# Fitting a nanobody to a beta helix protein

The target, a right-handed beta helix domain-containing protein from Tetrasphaera, poses a mixed chemical problem. Its site sets positively charged arginines and a lysine among hydrophobic side chains, so a binder must accommodate both on one surface. Structures and binding effects here are all computed from models, not measured.

Target, possibly one domain of the protein: MMTVKNNILLHNNHNRIGVFDNTVRGGIQVAGNDSPAIRLRNNTVGHNMALRNNDVKIAFVAKNNTIGGQGQCFGNDIAPTGSGNTAGGGLTGQCTNLD

Starting nanobody: EVQLVESGGGLVQPGGSLRLSCAASGSNVNFDIMAWYRQAPGKGRELVAGIADDGQTNYADSVKGRFTISRDNAKNTLYLQMNSLRPEDTAVYYCAFYDKDNWGIDDKQYWGQGTLVTVSS

Co-folded model of the target and the binder:
């Protein structure tokens, strides 16, 4: 399923987070969440995808995302796992092994 | 309506082992995440171990190397093998199952009633 949005901003959530099959003209920011699982799959992002300061308990996955800017992963309790991510501005921090 | 039933709790001596089970019944709901939590007297509820439908696992530091979580998706049953038990593991253990089809803000989760594990001489 393809969804077109300006930005995706998810913060202060306590539930599972799934960001799937989106086209985002701006950026994705997933920050400050206390969540059992965060998964981001098959998104096309015009700017940055930032995953910052999340307390992820069980599953943290980023797979097959196409990022125009940077992939930024910092301050998360566990590093995201995954593959197939591309970032025009590079994958940084805890994201460096997601390509 | 989903009901979760824990079993396998009891009284055990330090160094002993127990195997907890949690079975879901009465529904055709598929589950994403299954997890064990525990709550000792006077303390908050804490994650012990979790397992996702893709096999990804996480354990609390206090139980790593001693506890093993597993699941049987065909039976909608979650297990926790607890070895080398210590008095500090004494708690009510709860299972929690998260609905695979209900993601995001309206996250649907189910809890068991709890099973007591007591580790004492």
């Amino acid at each position: 399923m393809m969804t077109v949005k300006n930005n995706i901003l998810l913060h202060n959530n306590h539930n599972r987070i799934g960001v799937f099959d989106n086209t985002v003209r701006g950026g994705i920011q997933v920050a400050g969440n206390d969540s059992p699982a965060i998964r981001l799959r098959n998104n096309t992002v015009g700017h940055n995808m930032a995953l910052r300061n999340n307390d992820v308990k069980i599953a943290f996955v980023a797979k097959n995302n196409t990022i125009g800017g940077q992939g930024q992963c910092f301050g998360n309790d566990i590093a995201p796992t995954g593959s197939g991510n591309t970032a025009g501005g590079g994958l940084t921090g805890q994201c460096t092994n997601l390509d | 309506e989903v009901q979760l039933v824990e079993s396998g709790g009891g009284l055990v001596q330090p160094g002993g082992s127990l195997r907890l089970s949690c079975a879901a019944s009465g529904s055709n709901v598929n589950f994403d995440i299954m997890a064990w939590y525990r709550q000792a007297p006077g303390k908050g509820r804490e994650l012990v171990a979790g397992i996702a439908d893709d096999g990804q696992t996480n354990y609390a530091d206090s139980v790593k190397g001693r506890f093993t979580i597993s699941r049987d998706n065909a039976k909608n049953t979650l297990y926790l093998q607890m070895n080398s038990l210590r008095p500090e593991d004494t708690a009510v253990y709860y299972c929690a199952f998260y609905d695979k089809d209900n993601w995001g803000i309206d996250d649907k989760q189910y809890w068991g009633q709890g099973t007591l594990v007591t580790v004492s001489s």

Numbering runs sequentially along each chain, without an antibody scheme. Mutations are always in the nanobody, and target residues are marked as such. Each variant is compared with its parent, the best design so far.

## CDR1 and the arginines

Is binding preserved, improved or reduced by D32→W/D107→Y?

Result: Reduced, as predicted, with no reliable pose. In the parent, D32 in CDR1 forms salt bridges with target R16 and R39, and D107 in CDR3 with R16. Neutral aromatic rings cannot replace that charge pairing, a likely cost.

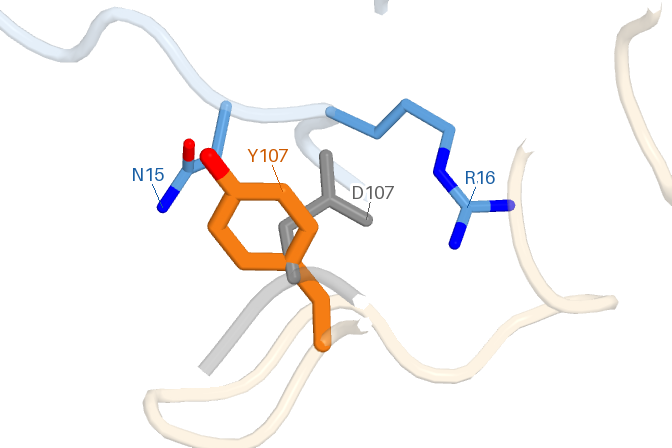
D107→Y near target N15 and R16, overlaid on the parent's pose, with the old side chain gray, the new orange and target residues blue. In every panel, a dashed line is a polar contact in that particular model; the description keeps to bonds found in a majority of the models.

What does I33→L/N102→H do to binding?

Result: Improvement is predicted, and this becomes the parent. L33 keeps isoleucine's hydrophobic contacts with target R16, P36, A37 and I58. In CDR3, the backbone hydrogen bond from position 102 to target R16 fades, and contacts elsewhere are lost. These changes leave the gain unexplained.

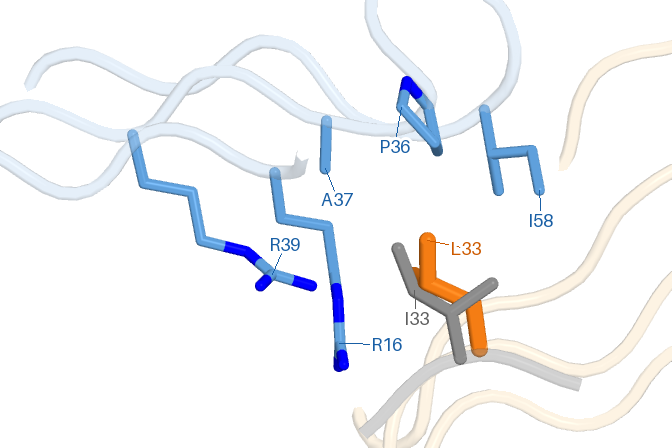
I33→L beside target R16, P36, A37 and I58.

## CDR2 and neighboring loops

Does G50→V/G104→S weaken or strengthen the grip?

Result: It greatly weakens the predicted grip, leaving the pose uncertain. G50 in CDR2 grazes target I58, while the backbone of G104 in CDR3 hydrogen-bonds to target N15. Added side chains may crowd the interface or restrict the backbone.

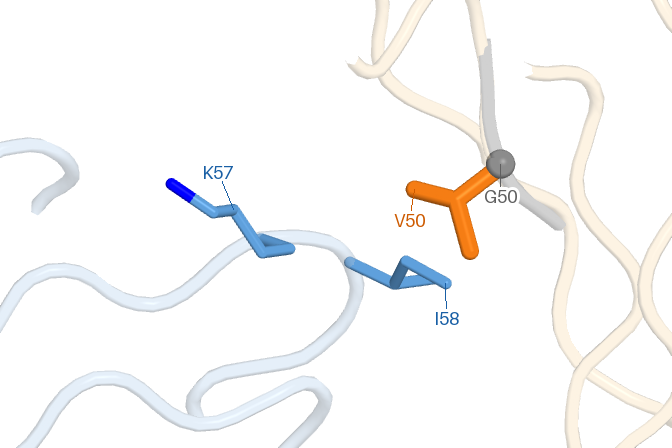
G50→V near target K57 and I58, overlaid on the parent's pose.

Which binds more strongly, L33→F/N58→G or the parent?

Result: The parent, by a wide predicted margin; the variant has no dependable pose. Phenylalanine may be too bulky for the space L33 fills. Glycine removes the N58 side chain in CDR2, which hydrogen-bonds to the backbone of target K57 and rests against target I58.

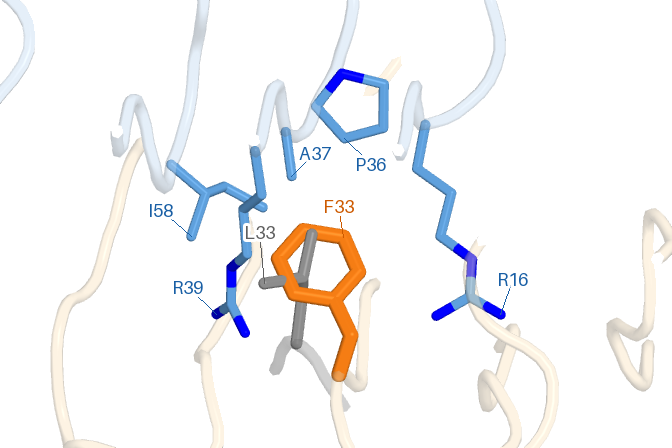
L33→F beside target R16, P36, A37 and I58.

Does Q56→F/G104→T preserve, improve or reduce binding?

Result: Predicted binding is reduced. F56 in CDR2 keeps contact with target A59 and also reaches T81, but T104 loses the hydrogen bond to target N15. That loss may outweigh the extra packing.

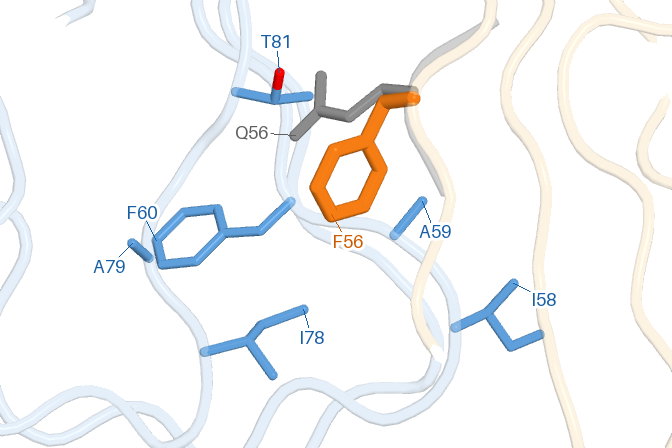
Q56→F near target A59 and T81, with the parent overlaid on the new pose.

What verdict describes the effect of N58→I/H102→D?

Result: Decline, in the prediction, with the pose unresolved. Isoleucine cannot make N58's hydrogen bond to the target backbone. H102 only brushes target R16, and placing a negative charge there does not rescue the pair.

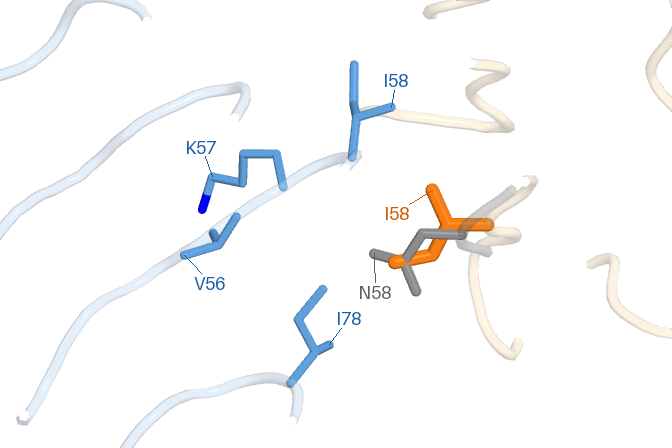
N58→I near target K57 and I58.

Is the grip weaker or stronger with N58→A/G104→Q?

Result: Weaker, as modelled. A58 only skims target K57 and I58, and Q104 does little more at target G18 and F20. The hydrogen bonds to target K57 and N15 both disappear, plausibly explaining the drop.

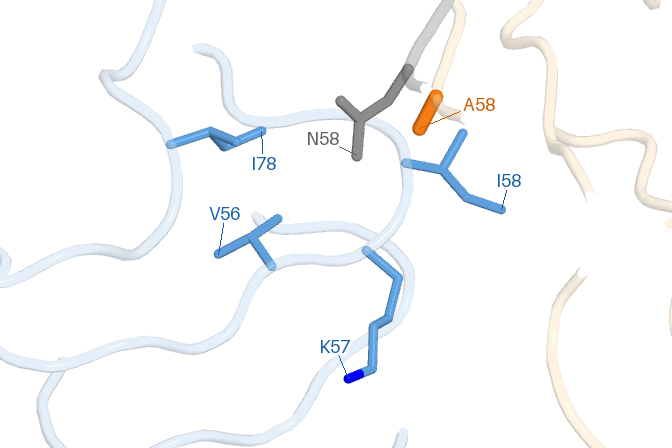
N58→A near target K57 and I58.

## CDR3 and the loops opposite it

How does D99→W/I105→T rank against the parent?

Result: Their predicted binding looks equivalent, and the parent stays. W99 retains the hydrogen bond to target R16, which uses the nanobody's backbone and so need not depend on aspartate. T105 loses a faint touch on target N15, and W103 comes off target R16, at little apparent net cost.

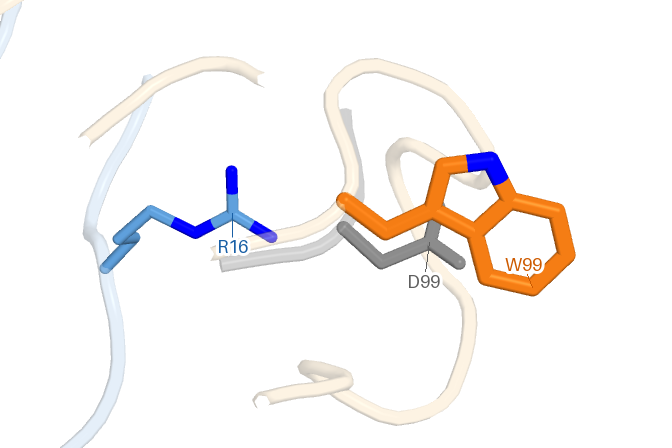
D99→W beside target R16.

Is binding preserved, improved or reduced after D32→L/Q56→Y?

Result: Sharply reduced in the model, which finds no trustworthy pose. Leucine cannot form D32's salt bridges to target R16 and R39. Tyrosine also adds bulk by target A59, so either mutation could contribute.

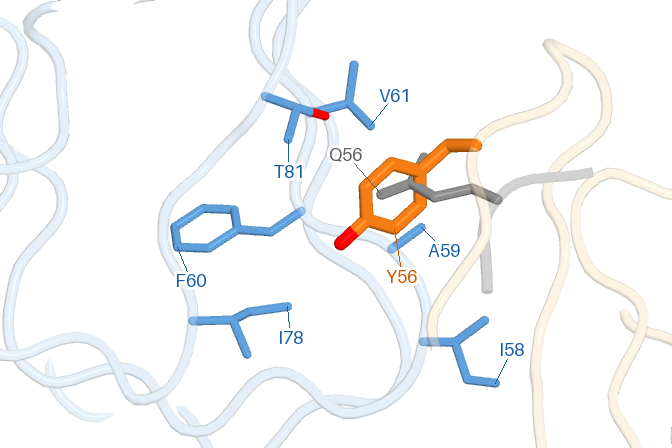
Q56→Y near target A59, V61 and T81.

What follows from A52→I/N58→L?

Result: Decline, predicted to be steep, with an uncertain pose. A52 in CDR2 lies close to target R39, I58 and A59, where isoleucine may not fit. Leucine resembles N58 in size but lacks its hydrogen-bonding amide.

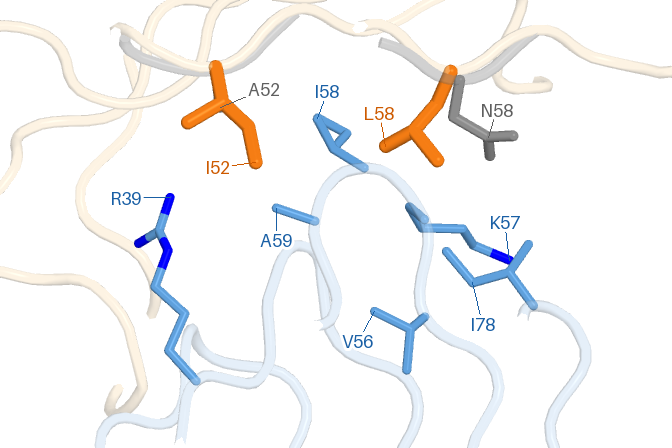
A52→I/N58→L near target R39, K57, I58 and A59, overlaid on the parent's pose.

Does G50→W/T57→Y loosen or tighten the grip?

Result: It is expected to loosen it greatly, and no clear pose emerges. Both original CDR2 residues lightly touch target I58. Two large rings may demand more room than this surface offers.

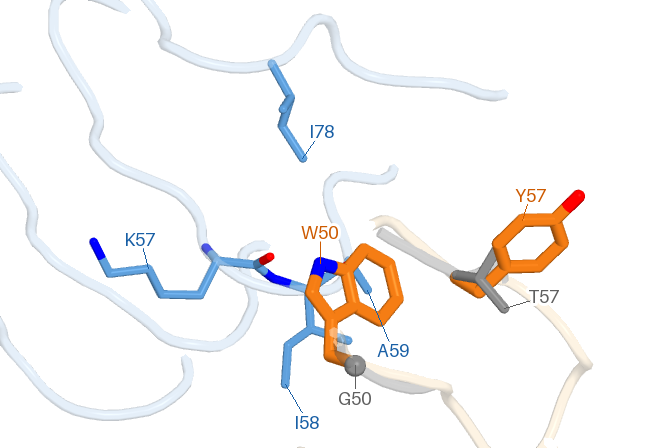
G50→W/T57→Y near target K57 and I58, overlaid on the parent's pose.

Which binds better, Y98→Q/G104→L or the parent?

Result: The parent is predicted to bind far better; the variant cannot be placed reliably. Y98 in CDR3 lies against target R16 and P36, and glutamine lacks its broad ring. Leucine may also disturb the backbone bond from G104 to target N15.

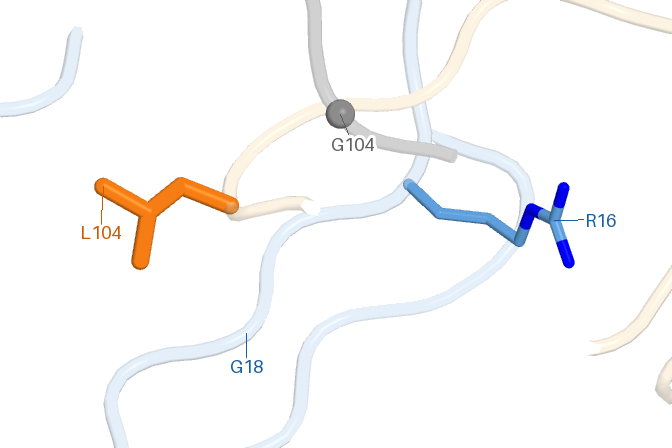
G104→L near target R16 and G18, overlaid on the parent's pose.

## The strand surface and nearby positions

Does D54→E/Q56→I preserve, improve or reduce binding?

Result: Predicted binding improves, making this the parent. D54 in CDR2 has no stable contact, whereas glutamate, one carbon longer, forms salt bridges with target R39 and R41. I56 meets hydrophobic target A59 and V61. Both changes suit their surroundings, though their contributions cannot be separated.

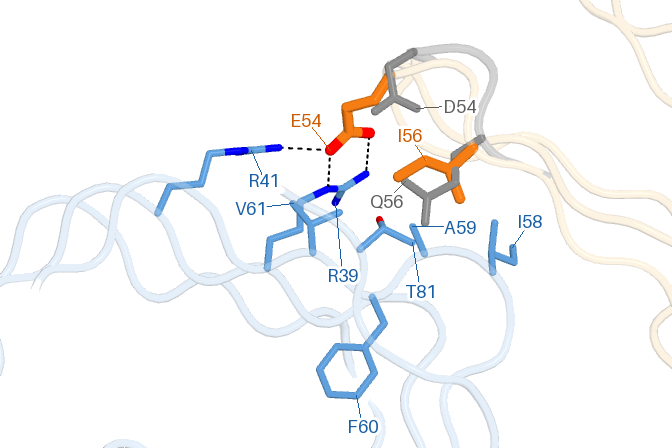
D54→E/Q56→I beside target R39, R41, A59 and V61.

What verdict sums up L33→D/I51→V?

Result: Decline is predicted. D33 gains salt bridges to target R16 and R39 but gives up packing against P36 and A37. V51 in CDR2 still just grazes target I58, while neighboring contacts rearrange. Charge seems a poor exchange for leucine's hydrophobic fit.

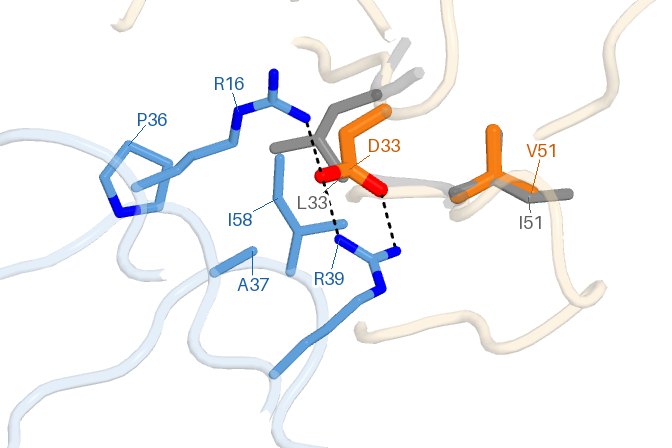
L33→D/I51→V near target R16, P36, A37, R39 and I58.

Does D32→Y/D107→W strengthen or weaken the grip?

Result: The computed grip is much weaker and the pose doubtful. Aromatic rings can stack on arginine, but here they appear unable to substitute for the two aspartates' salt bridges to target R16 and R39.

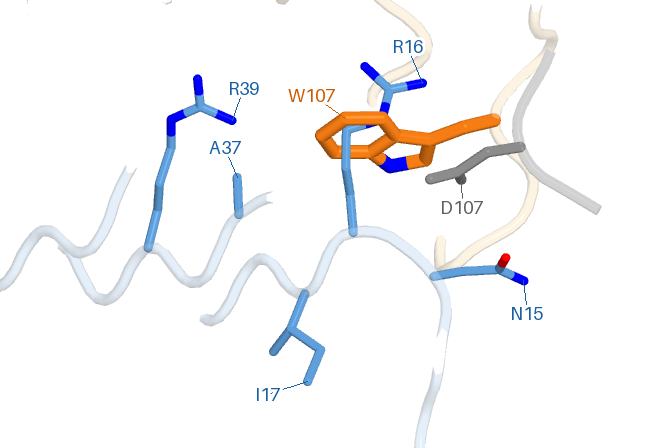
D107→W near target N15, R16 and R39, overlaid on the parent's pose.

## The periphery and CDR3

Which ranks higher for binding, N28→T/Q109→K or the parent?

Result: The variant appears stronger in the prediction and becomes the parent. Neither position 28 in CDR1 nor 109 in CDR3 contacts the target consistently, before or after, and W103 loses contact with target I17. The contacts do not explain the gain.

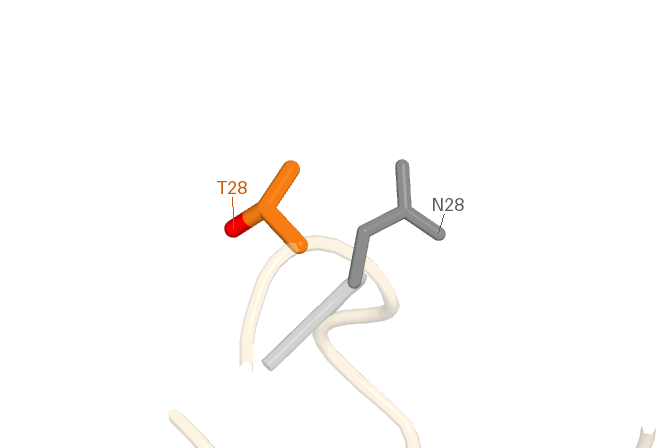
N28→T, with no target residue close enough to draw.

Is binding preserved, improved or reduced with I105→V/D107→Y?

Result: Greatly reduced, by prediction. Y107 still lies against target N15 and R16 but loses the salt bridge and hydrogen bond to R16. V105 lacks the backbone bond that I105 makes to target N15 in this parent, and W103 leaves target G18 and F20. These losses suggest a wider loosening of CDR3.

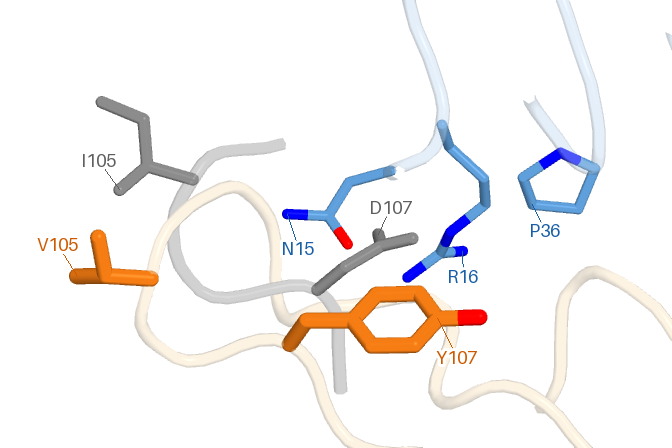
I105→V/D107→Y near target N15, R16 and P36.

How does G104→Y/K108→F affect binding?

Result: Decline, as computed. Y104 loses glycine's hydrogen bond to target N15, while F108 in CDR3, like the lysine it replaces, only brushes target R16. Every replacement of G104 accompanies a predicted drop, suggesting that this loop benefits from glycine's smallness or flexibility, although none is tested alone.

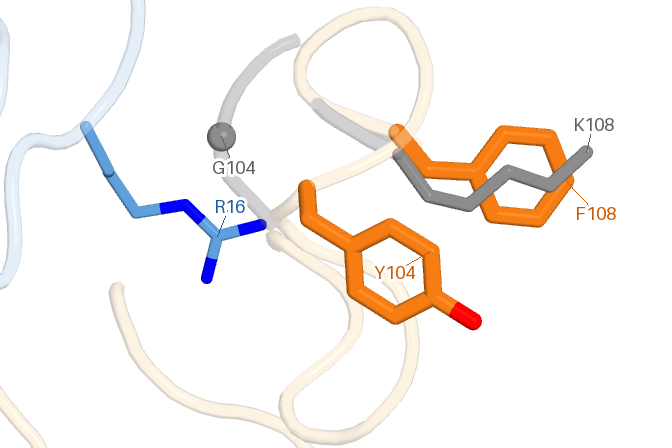
G104→Y/K108→F near target R16.

## What the target wants

The best design carries N28→T/I33→L/D54→E/Q56→I/N102→H/Q109→K. It has a confidently modelled interface and is predicted to bind far better than the start.

Its sequence: EVQLVESGGGLVQPGGSLRLSCAASGSTVNFDLMAWYRQAPGKGRELVAGIADEGITNYADSVKGRFTISRDNAKNTLYLQMNSLRPEDTAVYYCAFYDKDHWGIDDKKYWGQGTLVTVSS

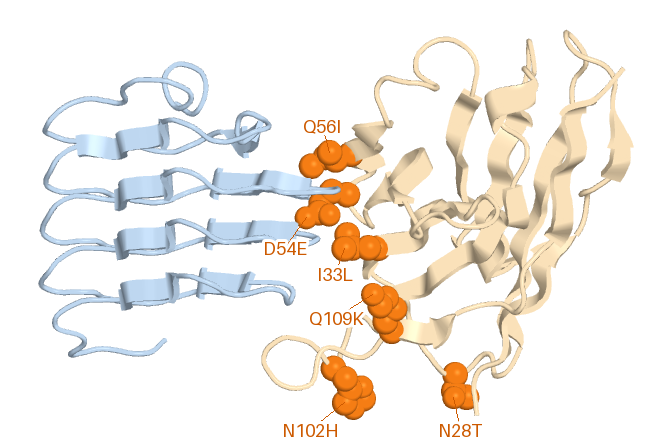
The whole final complex, with the target pale blue, the nanobody pale orange and side chains differing from the start as orange spheres.

The predictions favor acidic side chains facing the target's arginines: D32 for R16 and R39, D107 for R16, and the longer E54 for R39 and R41. They favor medium-sized aliphatic residues at L33, against target P36, A37 and I58, and at I56, against target A59. The aromatic contacts to keep are Y98 on target R16 and P36, and W103 on target R16, G18 and F20. Framework L47 adds packing against target K57.

Hydrogen bonds complete the modelled interface. N58 supplies an amide for the backbone of target K57. The backbones of D99 and H102 bond to target R16, and those of G104 and I105 to target N15.

Since all mutations come in pairs, advice on single positions is inference. The predictions argue against neutralizing D32 or D107, replacing N58 or G104, enlarging G50 or A52, removing the ring at 98, putting an acid at 33, or placing aromatic rings at 33 or 56.